Scientist: The target is the YadA-like C-terminal membrane anchor domain-containing protein, a trimeric autotransporter adhesin from Enterobacterales. Its sequence is: MISETKSEINNTVNNAKQEAVSVSNQYTNYRFEQVQADNNTRFDSMEKRIDKNAKQANAGIASVAAMSNIPYTPDTDFSAGIGVGNYRNGNALAAGAQYQVRRDVNLRGSVSWNDSDSAVVGAGLAIGW

The starting design is a 63-residue minibinder: SPPPIVLRGMISQAEIGKAWLEEMLKTASGERAKSLRNMIRNAEAALAFLRQLLKEVEEAEAN

Predicted starting complex, target first:
């Protein structure tokens, strides 16, 4: 009688422990799957941002190269031209013009666009004597 | 801000550059075509900016 009651109590306690462990494991697995999904989404987003930032930087460098290579004519009061640039996966075109306001004063403006999402603009002034 | 003669020169050359890209796009596919479309869109944005700037500079000189 008393021995059987002790056995029933021990079985009840062991069953409750097994149920608690099972629930804890199910919750842990549920949380683990959520964390993995969140991490994968976060890593994908970070990788895309890194690639985008690298492309923007490469395209910006290409834009400056394009602007620097416009071969303005030296013997005219006005000239305009186009330059091209490439740096790694960045490609750019540039358009510019310069104007000799006076014999000793030259003005220049240029704009570049690329295969990313940015434009680059520049202006310059030269004074001689 | 550059004077109107410089801005007009920049606009003229940017229009030519855009036309080059449009011609190249006619025979492009895949990633090349996507890059060319991006460049054309960015050329259009640059032209819009330059034309607006030219309008503002011309208005300021008139006043």
């Amino acid at each position: 009688m008393i021995s059987e009651t002790k056995s029933e109590i021990n079985n009840t306690v062991n069953n409750a422990k097994q149920e608690a462990v099972s629930v804890s494991n199910q919750y842990t697995n549920y949380r683990f799957e959520q964390v993995q999904a969140d991490n994968n989404t976060r890593f994908d987003s970070m990788e895309k941002r890194i690639d985008k930032n690298a492309k923007q930087a490469n395209a910006g460098i290409a834009s400056v190269a394009a602007m620097s290579n416009i071969p303005y004519t030296p013997d005219t009061d006005f000239s305009a031209g186009i330059g091209v640039g490439n740096y790694r996966n960045g490609n750019a075109l540039a358009a510019g013009a310069q104007y000799q306001v006076r014999r000793d004063v030259n003005l220049r403006g240029s704009v570049s666009w690329n295969d990313s999402d940015s434009a680059v603009v520049g202006a310059g002034l030269a004074i001689g004597w | 801000s550059p004077p109107p003669i410089v801005l007009r020169g920049m606009i003229s050359q940017a229009e030519i550059g855009k036309a080059w890209l449009e011609e190249m796009l006619k025979t492009a596919s895949g990633e090349r075509a996507k890059s060319l479309r991006n460049m054309i869109r960015n050329a259009e944005a640059a032209l819009a900016f330059l034309r607006q700037l030219l309008k503002e500079v011309e208005e300021a000189e008139a006043n």

How does it sit on the target?

Colleague: Every structure and every shift in binding here comes from computation, not measurement. The binder lays two helices against the target's strands. From helix 1, P3, I5 and V6 cover a patch made of target F78, A97, Y99 and L107, while M10 and Q13 lie over stretches rich in small residues. Farther along, A14 meets target W113, I16 and W20 meet target I82, and L21 meets target L93.

From helix 2, M39 rests on target A92, N114 and D115, A43 on target W113, and L50 on target V111. Binder S35 and N42 add hydrogen bonds where a target strand runs into a loop.

Scientist: The starting design is our first reference, and any change that improves on it gives a new one. What does Q13->Y do, in helix 1?

Colleague: It is predicted to bind worse. Glutamine lies across target A80, G81, I82 and A95, and tyrosine keeps all but A95. A rigid ring may follow this surface less well than a flexible chain.

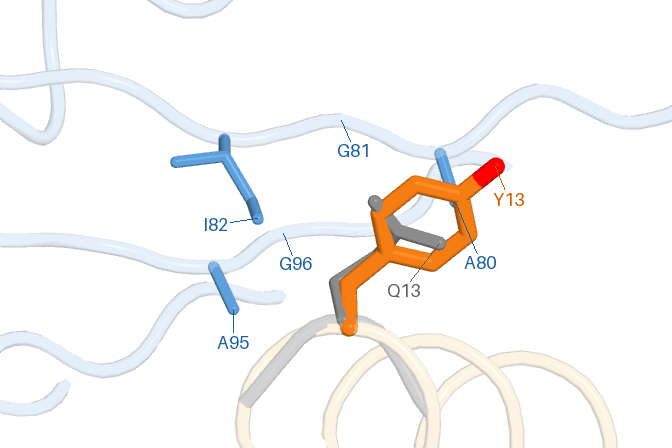
Q13->Y beside target A80, G81, I82 and A95, with the old side chain gray, the new one orange and target residues blue. Only one of the repeated predictions is pictured each time, with dashes for its possible hydrogen bonds; the text goes by what most predictions agree on, which may be fewer bonds.

Scientist: And L21->E, farther along that helix?

Colleague: Predicted binding is improved, so E21 enters the reference. Leucine touches only target L93. Glutamate keeps that contact and also reaches target W113, resting against it and forming a hydrogen bond. Its carbon stem probably stands in for leucine while its carboxylate pairs with the indole NH.

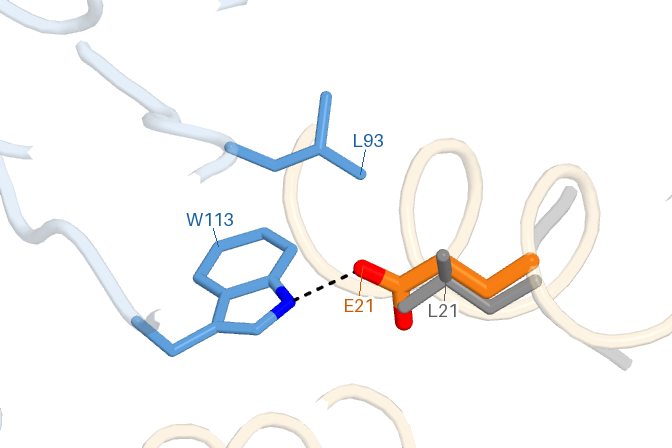
L21->E with target L93 and W113.

Scientist: With E21 in place, what about N42->L in helix 2?

Colleague: That is predicted to be very harmful. Asparagine hydrogen-bonds to the backbone of target N114 and S116, and with leucine the binder cannot be placed reliably. Leucine is similar in size but has no polar group, which suggests that those bonds matter.

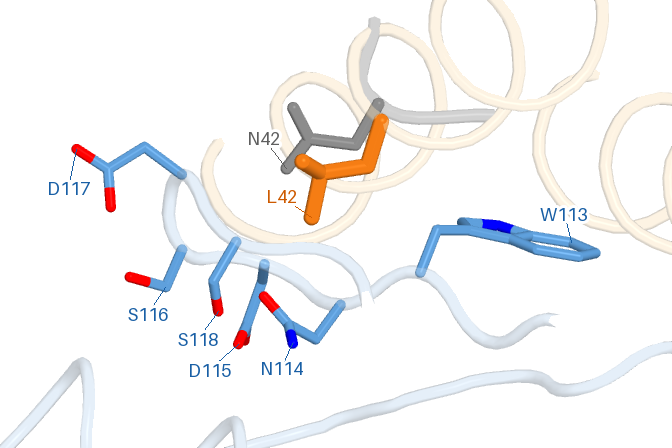
N42->L laid onto the earlier pose, near target N114, D115 and S116.

Scientist: Back in helix 1, how does I16->K fare?

Colleague: It underperforms badly in silico. Isoleucine makes a hydrophobic contact with target I82, whereas the lysine variant has no trustworthy pose. A charged side chain is presumably a poor partner for that nonpolar spot.

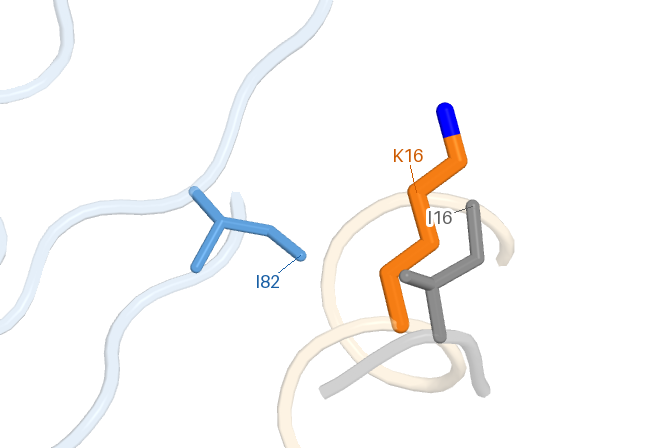
I16->K superimposed on the earlier pose, beside target I82.

Scientist: What happens with Q13->E?

Colleague: Predicted binding is sharply reduced. Glutamate touches the same target residues as glutamine, A80, G81, I82 and A95, although binder W20 loses its contact with target I82. Since the shape hardly differs, the likely cost is a negative charge against a surface that offers it no partner.

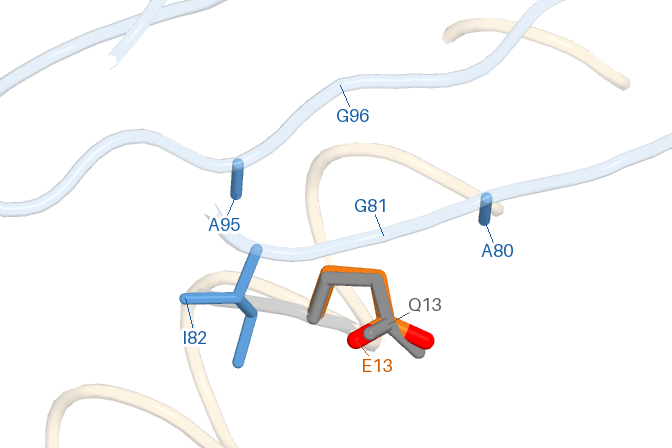
Q13->E over target A80, G81, I82 and A95.

Scientist: And next door, A14->S?

Colleague: It is predicted to destabilize the complex severely. Alanine's methyl group sits against target W113, and with serine no dependable arrangement emerges. Serine is only a little larger, so the trouble may be a hydroxyl in a hydrophobic space.

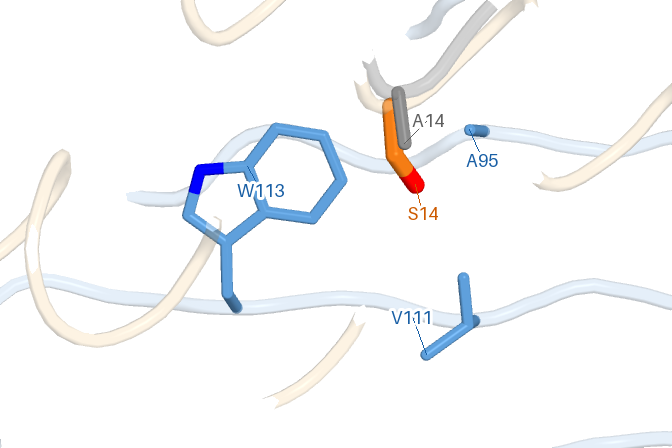
A14->S placed on the earlier pose, among target A95, V111 and W113.

Scientist: This round has P3->I, near the start of helix 1. What is the result?

Colleague: It outperforms the reference in silico and is carried forward. Proline rests on target L107, which isoleucine only grazes. The new contacts belong to its neighbor, binder P2, which settles against target Y99, V101 and L107. Removing a proline may free the end of the chain to fit that patch.

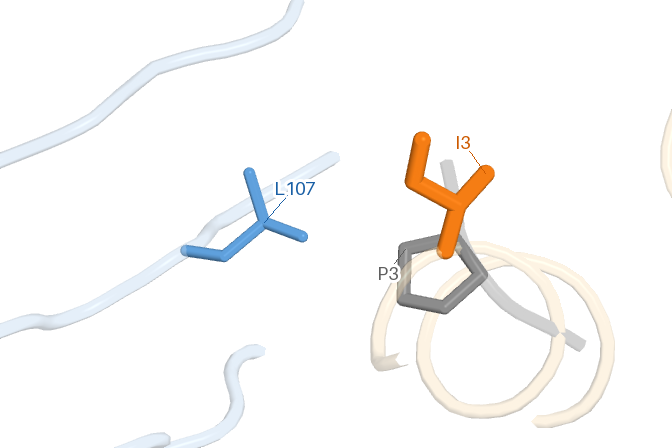
P3->I next to target L107.

Scientist: The reference now has I3 and E21. How does Q13->Y do on this background?

Colleague: It is predicted to bind far worse. Glutamine still spans target A80, G81, I82 and A95, but this time the tyrosine variant has no convincing placement. That again suggests the ring is a poor fit here.

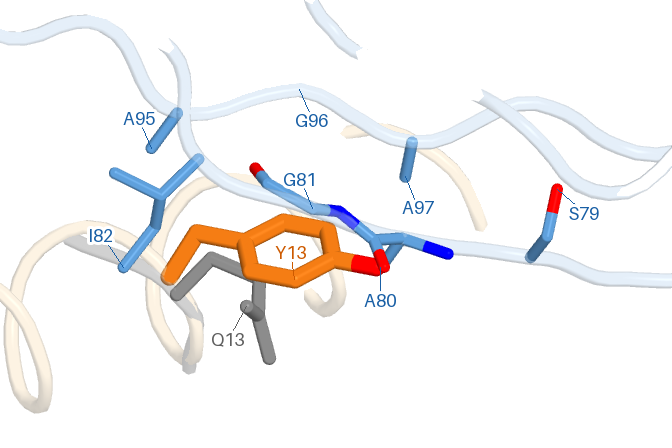
Q13->Y overlaid on the earlier pose, with target A80, G81, I82 and A95.

Scientist: And I16->K on the same background?

Colleague: Predicted binding is greatly reduced. Isoleucine's contact with target I82 disappears, and lysine finds no lasting replacement. Binder N42 also loses its hydrogen bond to the backbone of target S116, so the disturbance seems to reach the other helix.

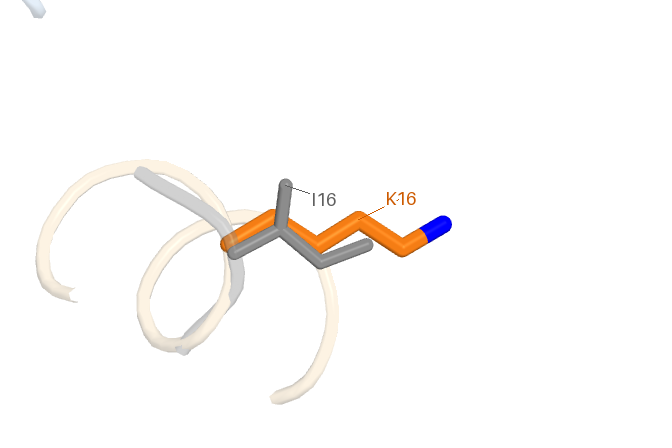
I16->K, with the old binder laid onto the new pose and no target residue close enough to draw.

Scientist: What does A45->N do in helix 2?

Colleague: It is predicted to be helpful, and N45 joins I3 and E21 in the reference. Neither alanine nor asparagine touches the target consistently, so the contacts do not explain the gain.

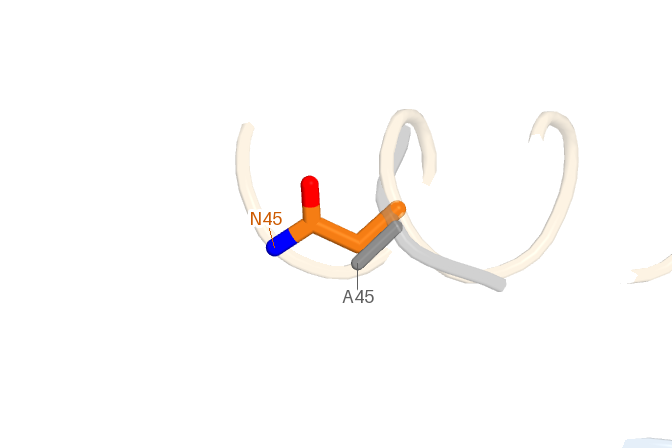
A45->N, with no target residue near enough to show.

Scientist: How about A14->Q?

Colleague: That variant underperforms by a wide margin in silico. Alanine fits against target W113, but glutamine leaves the binder's position uncertain. It is both longer and more polar, and either property could be responsible.

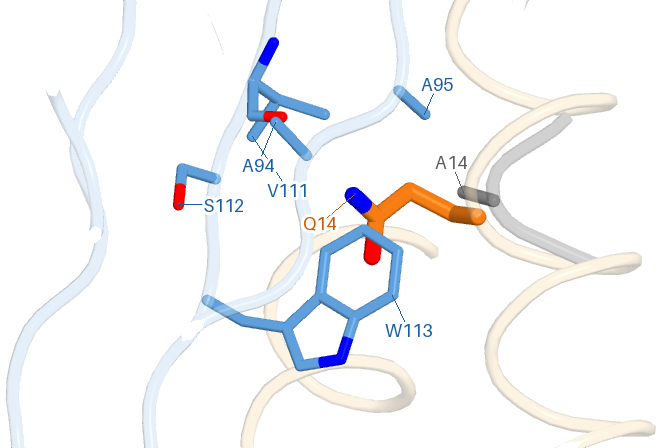
A14->Q set onto the earlier pose, near target A95, V111 and W113.

Scientist: And V6->E, early in helix 1?

Colleague: It is predicted to be strongly destabilizing. In the reference, valine lies against target A97 and L107, and with glutamate there is no reliable pose. Those nonpolar side chains probably cannot repay the cost of pulling a carboxylate out of water. Binder E21, by contrast, has a hydrogen-bond partner.

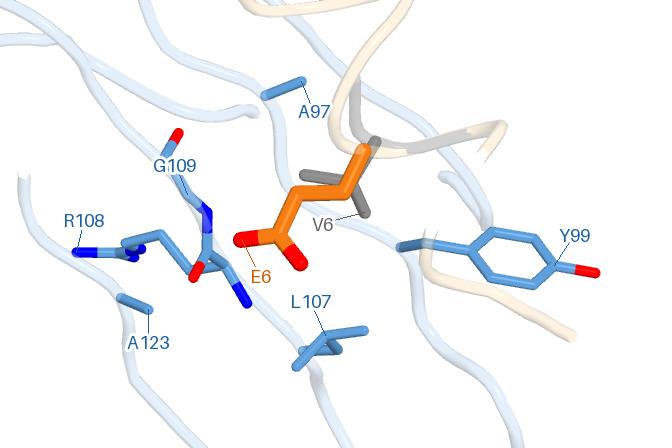
V6->E laid onto the earlier pose, by target A97, Y99 and L107.

Scientist: What is the outcome for A14->I?

Colleague: It is predicted to bind much worse. Isoleucine keeps alanine's contact with target W113 and adds target V111, and binder S35 now leans on target D115. However, binder W20 loses target V84, and binder L50 loses target V111. The branched side chain may act as a wedge, so being hydrophobic appears not to be enough.

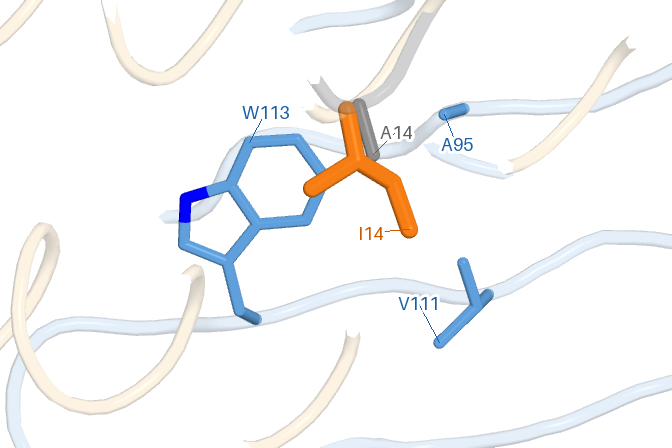
A14->I among target A95, V111 and W113.

Scientist: And A46->V, in helix 2?

Colleague: Predicted binding is essentially unchanged, and the reference keeps alanine. Alanine only brushes target V111, whereas valine presses on both V111 and W113, and binder N42 gains a contact with W113 too. Meanwhile binder W20 loses target L93, and binder L50 loses target V111. The gains and losses may cancel.

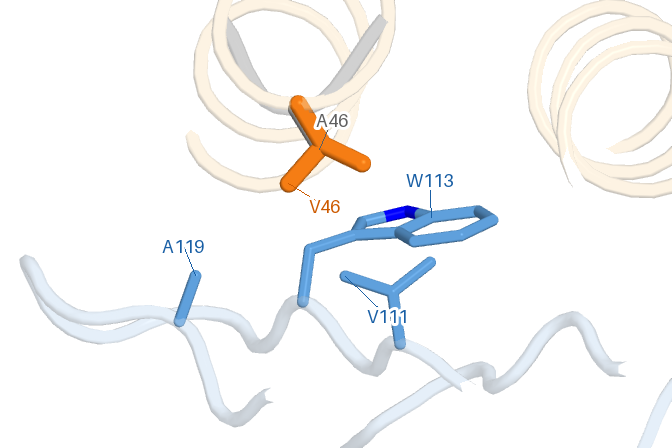
A46->V with target V111, W113 and A119.

Scientist: K18->E reverses a charge in helix 1. What follows?

Colleague: It is predicted to be harmless but brings no clear benefit, so it is not kept. Either side chain just skims target W113, and binder W20 trades target V84 and L93 for I82. Position 18 seems too peripheral for the sign of its charge to matter much.

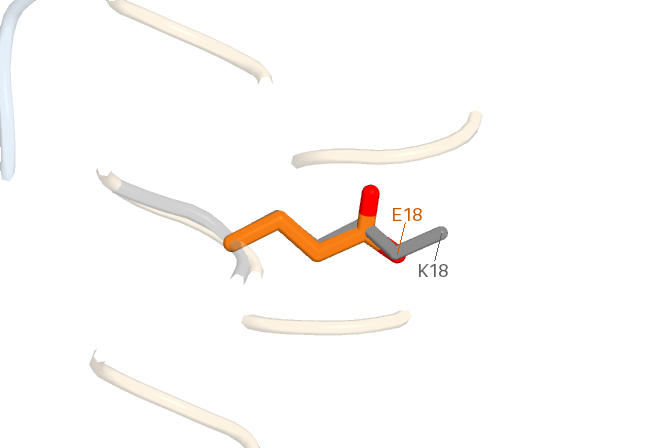
K18->E, with no target residue within drawing distance.

Scientist: What about A14->Y?

Colleague: Predicted binding falls steeply. In place of alanine's contact with target W113, there is no credible pose to inspect. Aromatic rings can stack on tryptophan, but there is probably no room for one here.

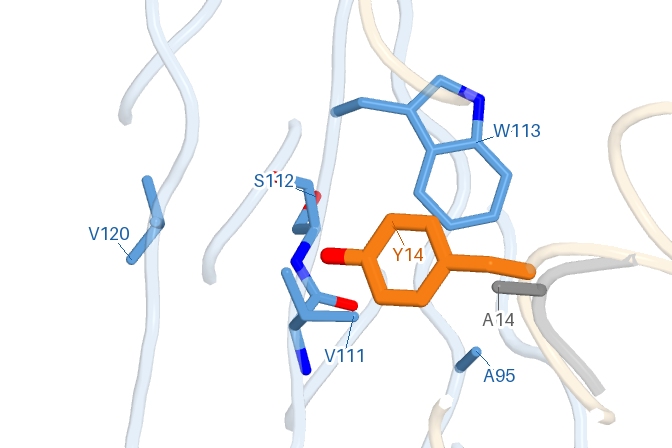
A14->Y superimposed on the earlier pose, with target A95, V111 and W113.

Scientist: How does S35->K do, in helix 2?

Colleague: It is predicted to be highly harmful. Serine hydrogen-bonds to D115 in the target's loop, and the lysine variant cannot be positioned with confidence. Lysine could in principle form a salt bridge with aspartate, but it may be too long for a gap that serine already spans.

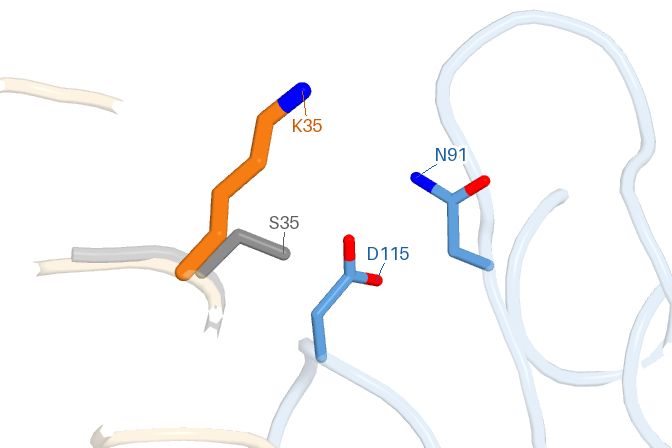
S35->K placed on the earlier pose, near target N91 and D115.

Scientist: And A14->F?

Colleague: It heavily underperforms in silico. Alanine nestles against target W113, while phenylalanine gives no well-defined complex. It lacks tyrosine's hydroxyl and still fares badly, which points to bulk as the problem with both rings.

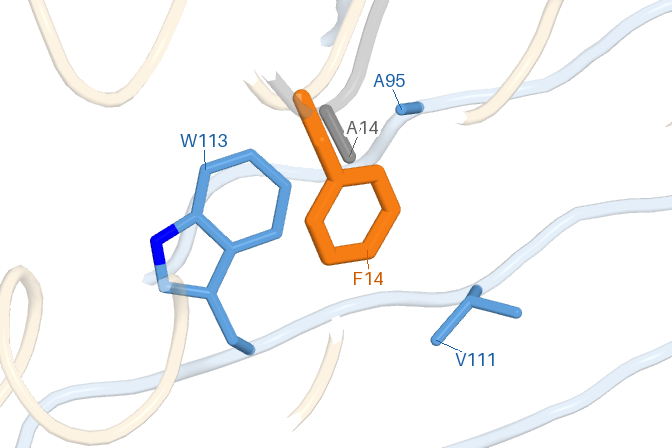
A14->F beside target A95, V111 and W113.

Scientist: Which design comes out best overall?

Colleague: The one carrying P3->I + L21->E + A45->N. It is predicted to bind far better than the start, and its interface is modelled with confidence. Its sequence is: SPIPIVLRGMISQAEIGKAWEEEMLKTASGERAKSLRNMIRNAENALAFLRQLLKEVEEAEAN

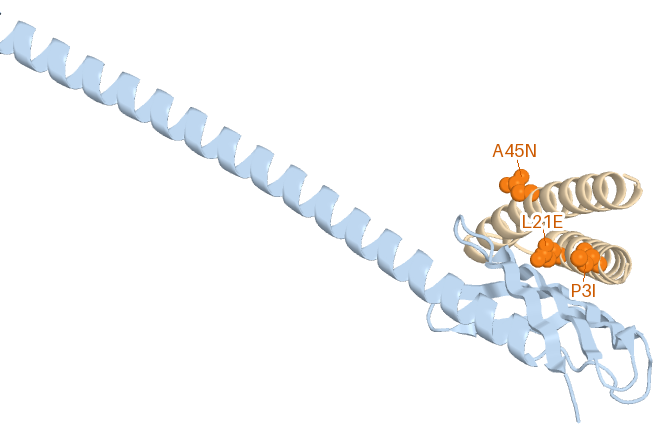
The whole final complex, with the target pale blue, the binder pale orange and side chains that differ from the start as orange spheres.

Scientist: So what does this target want from a binder?

Colleague: The predictions favor a close-fitting, mostly nonpolar face against its strands. Binder P2, I5 and V6 cover the patch around target Y99 and L107, with isoleucine preferred to proline at position 3. Binder I16 pairs with target I82. Binder M10, W20, M39, A43 and L50 complete the packing, though no round tests them directly. Position 13 favors neutral, flexible glutamine, and position 14 favors alanine against target W113 over every larger or more polar replacement tried.

Elsewhere in the interface, polar groups are favored where they have a partner: binder E21 with target W113, short S35 with target D115, and N42 with the backbone of target N114 and S116. Asparagine is also preferred at binder position 45, for no visible reason, while positions 18 and 46 tolerate the changes tried.

The predictions argue against glutamate at binder positions 6 and 13, lysine at 16 and 35, tyrosine at 13, leucine at 42, and anything bigger than alanine at 14. Extra contacts at one position need not improve predicted binding when others are lost along the way.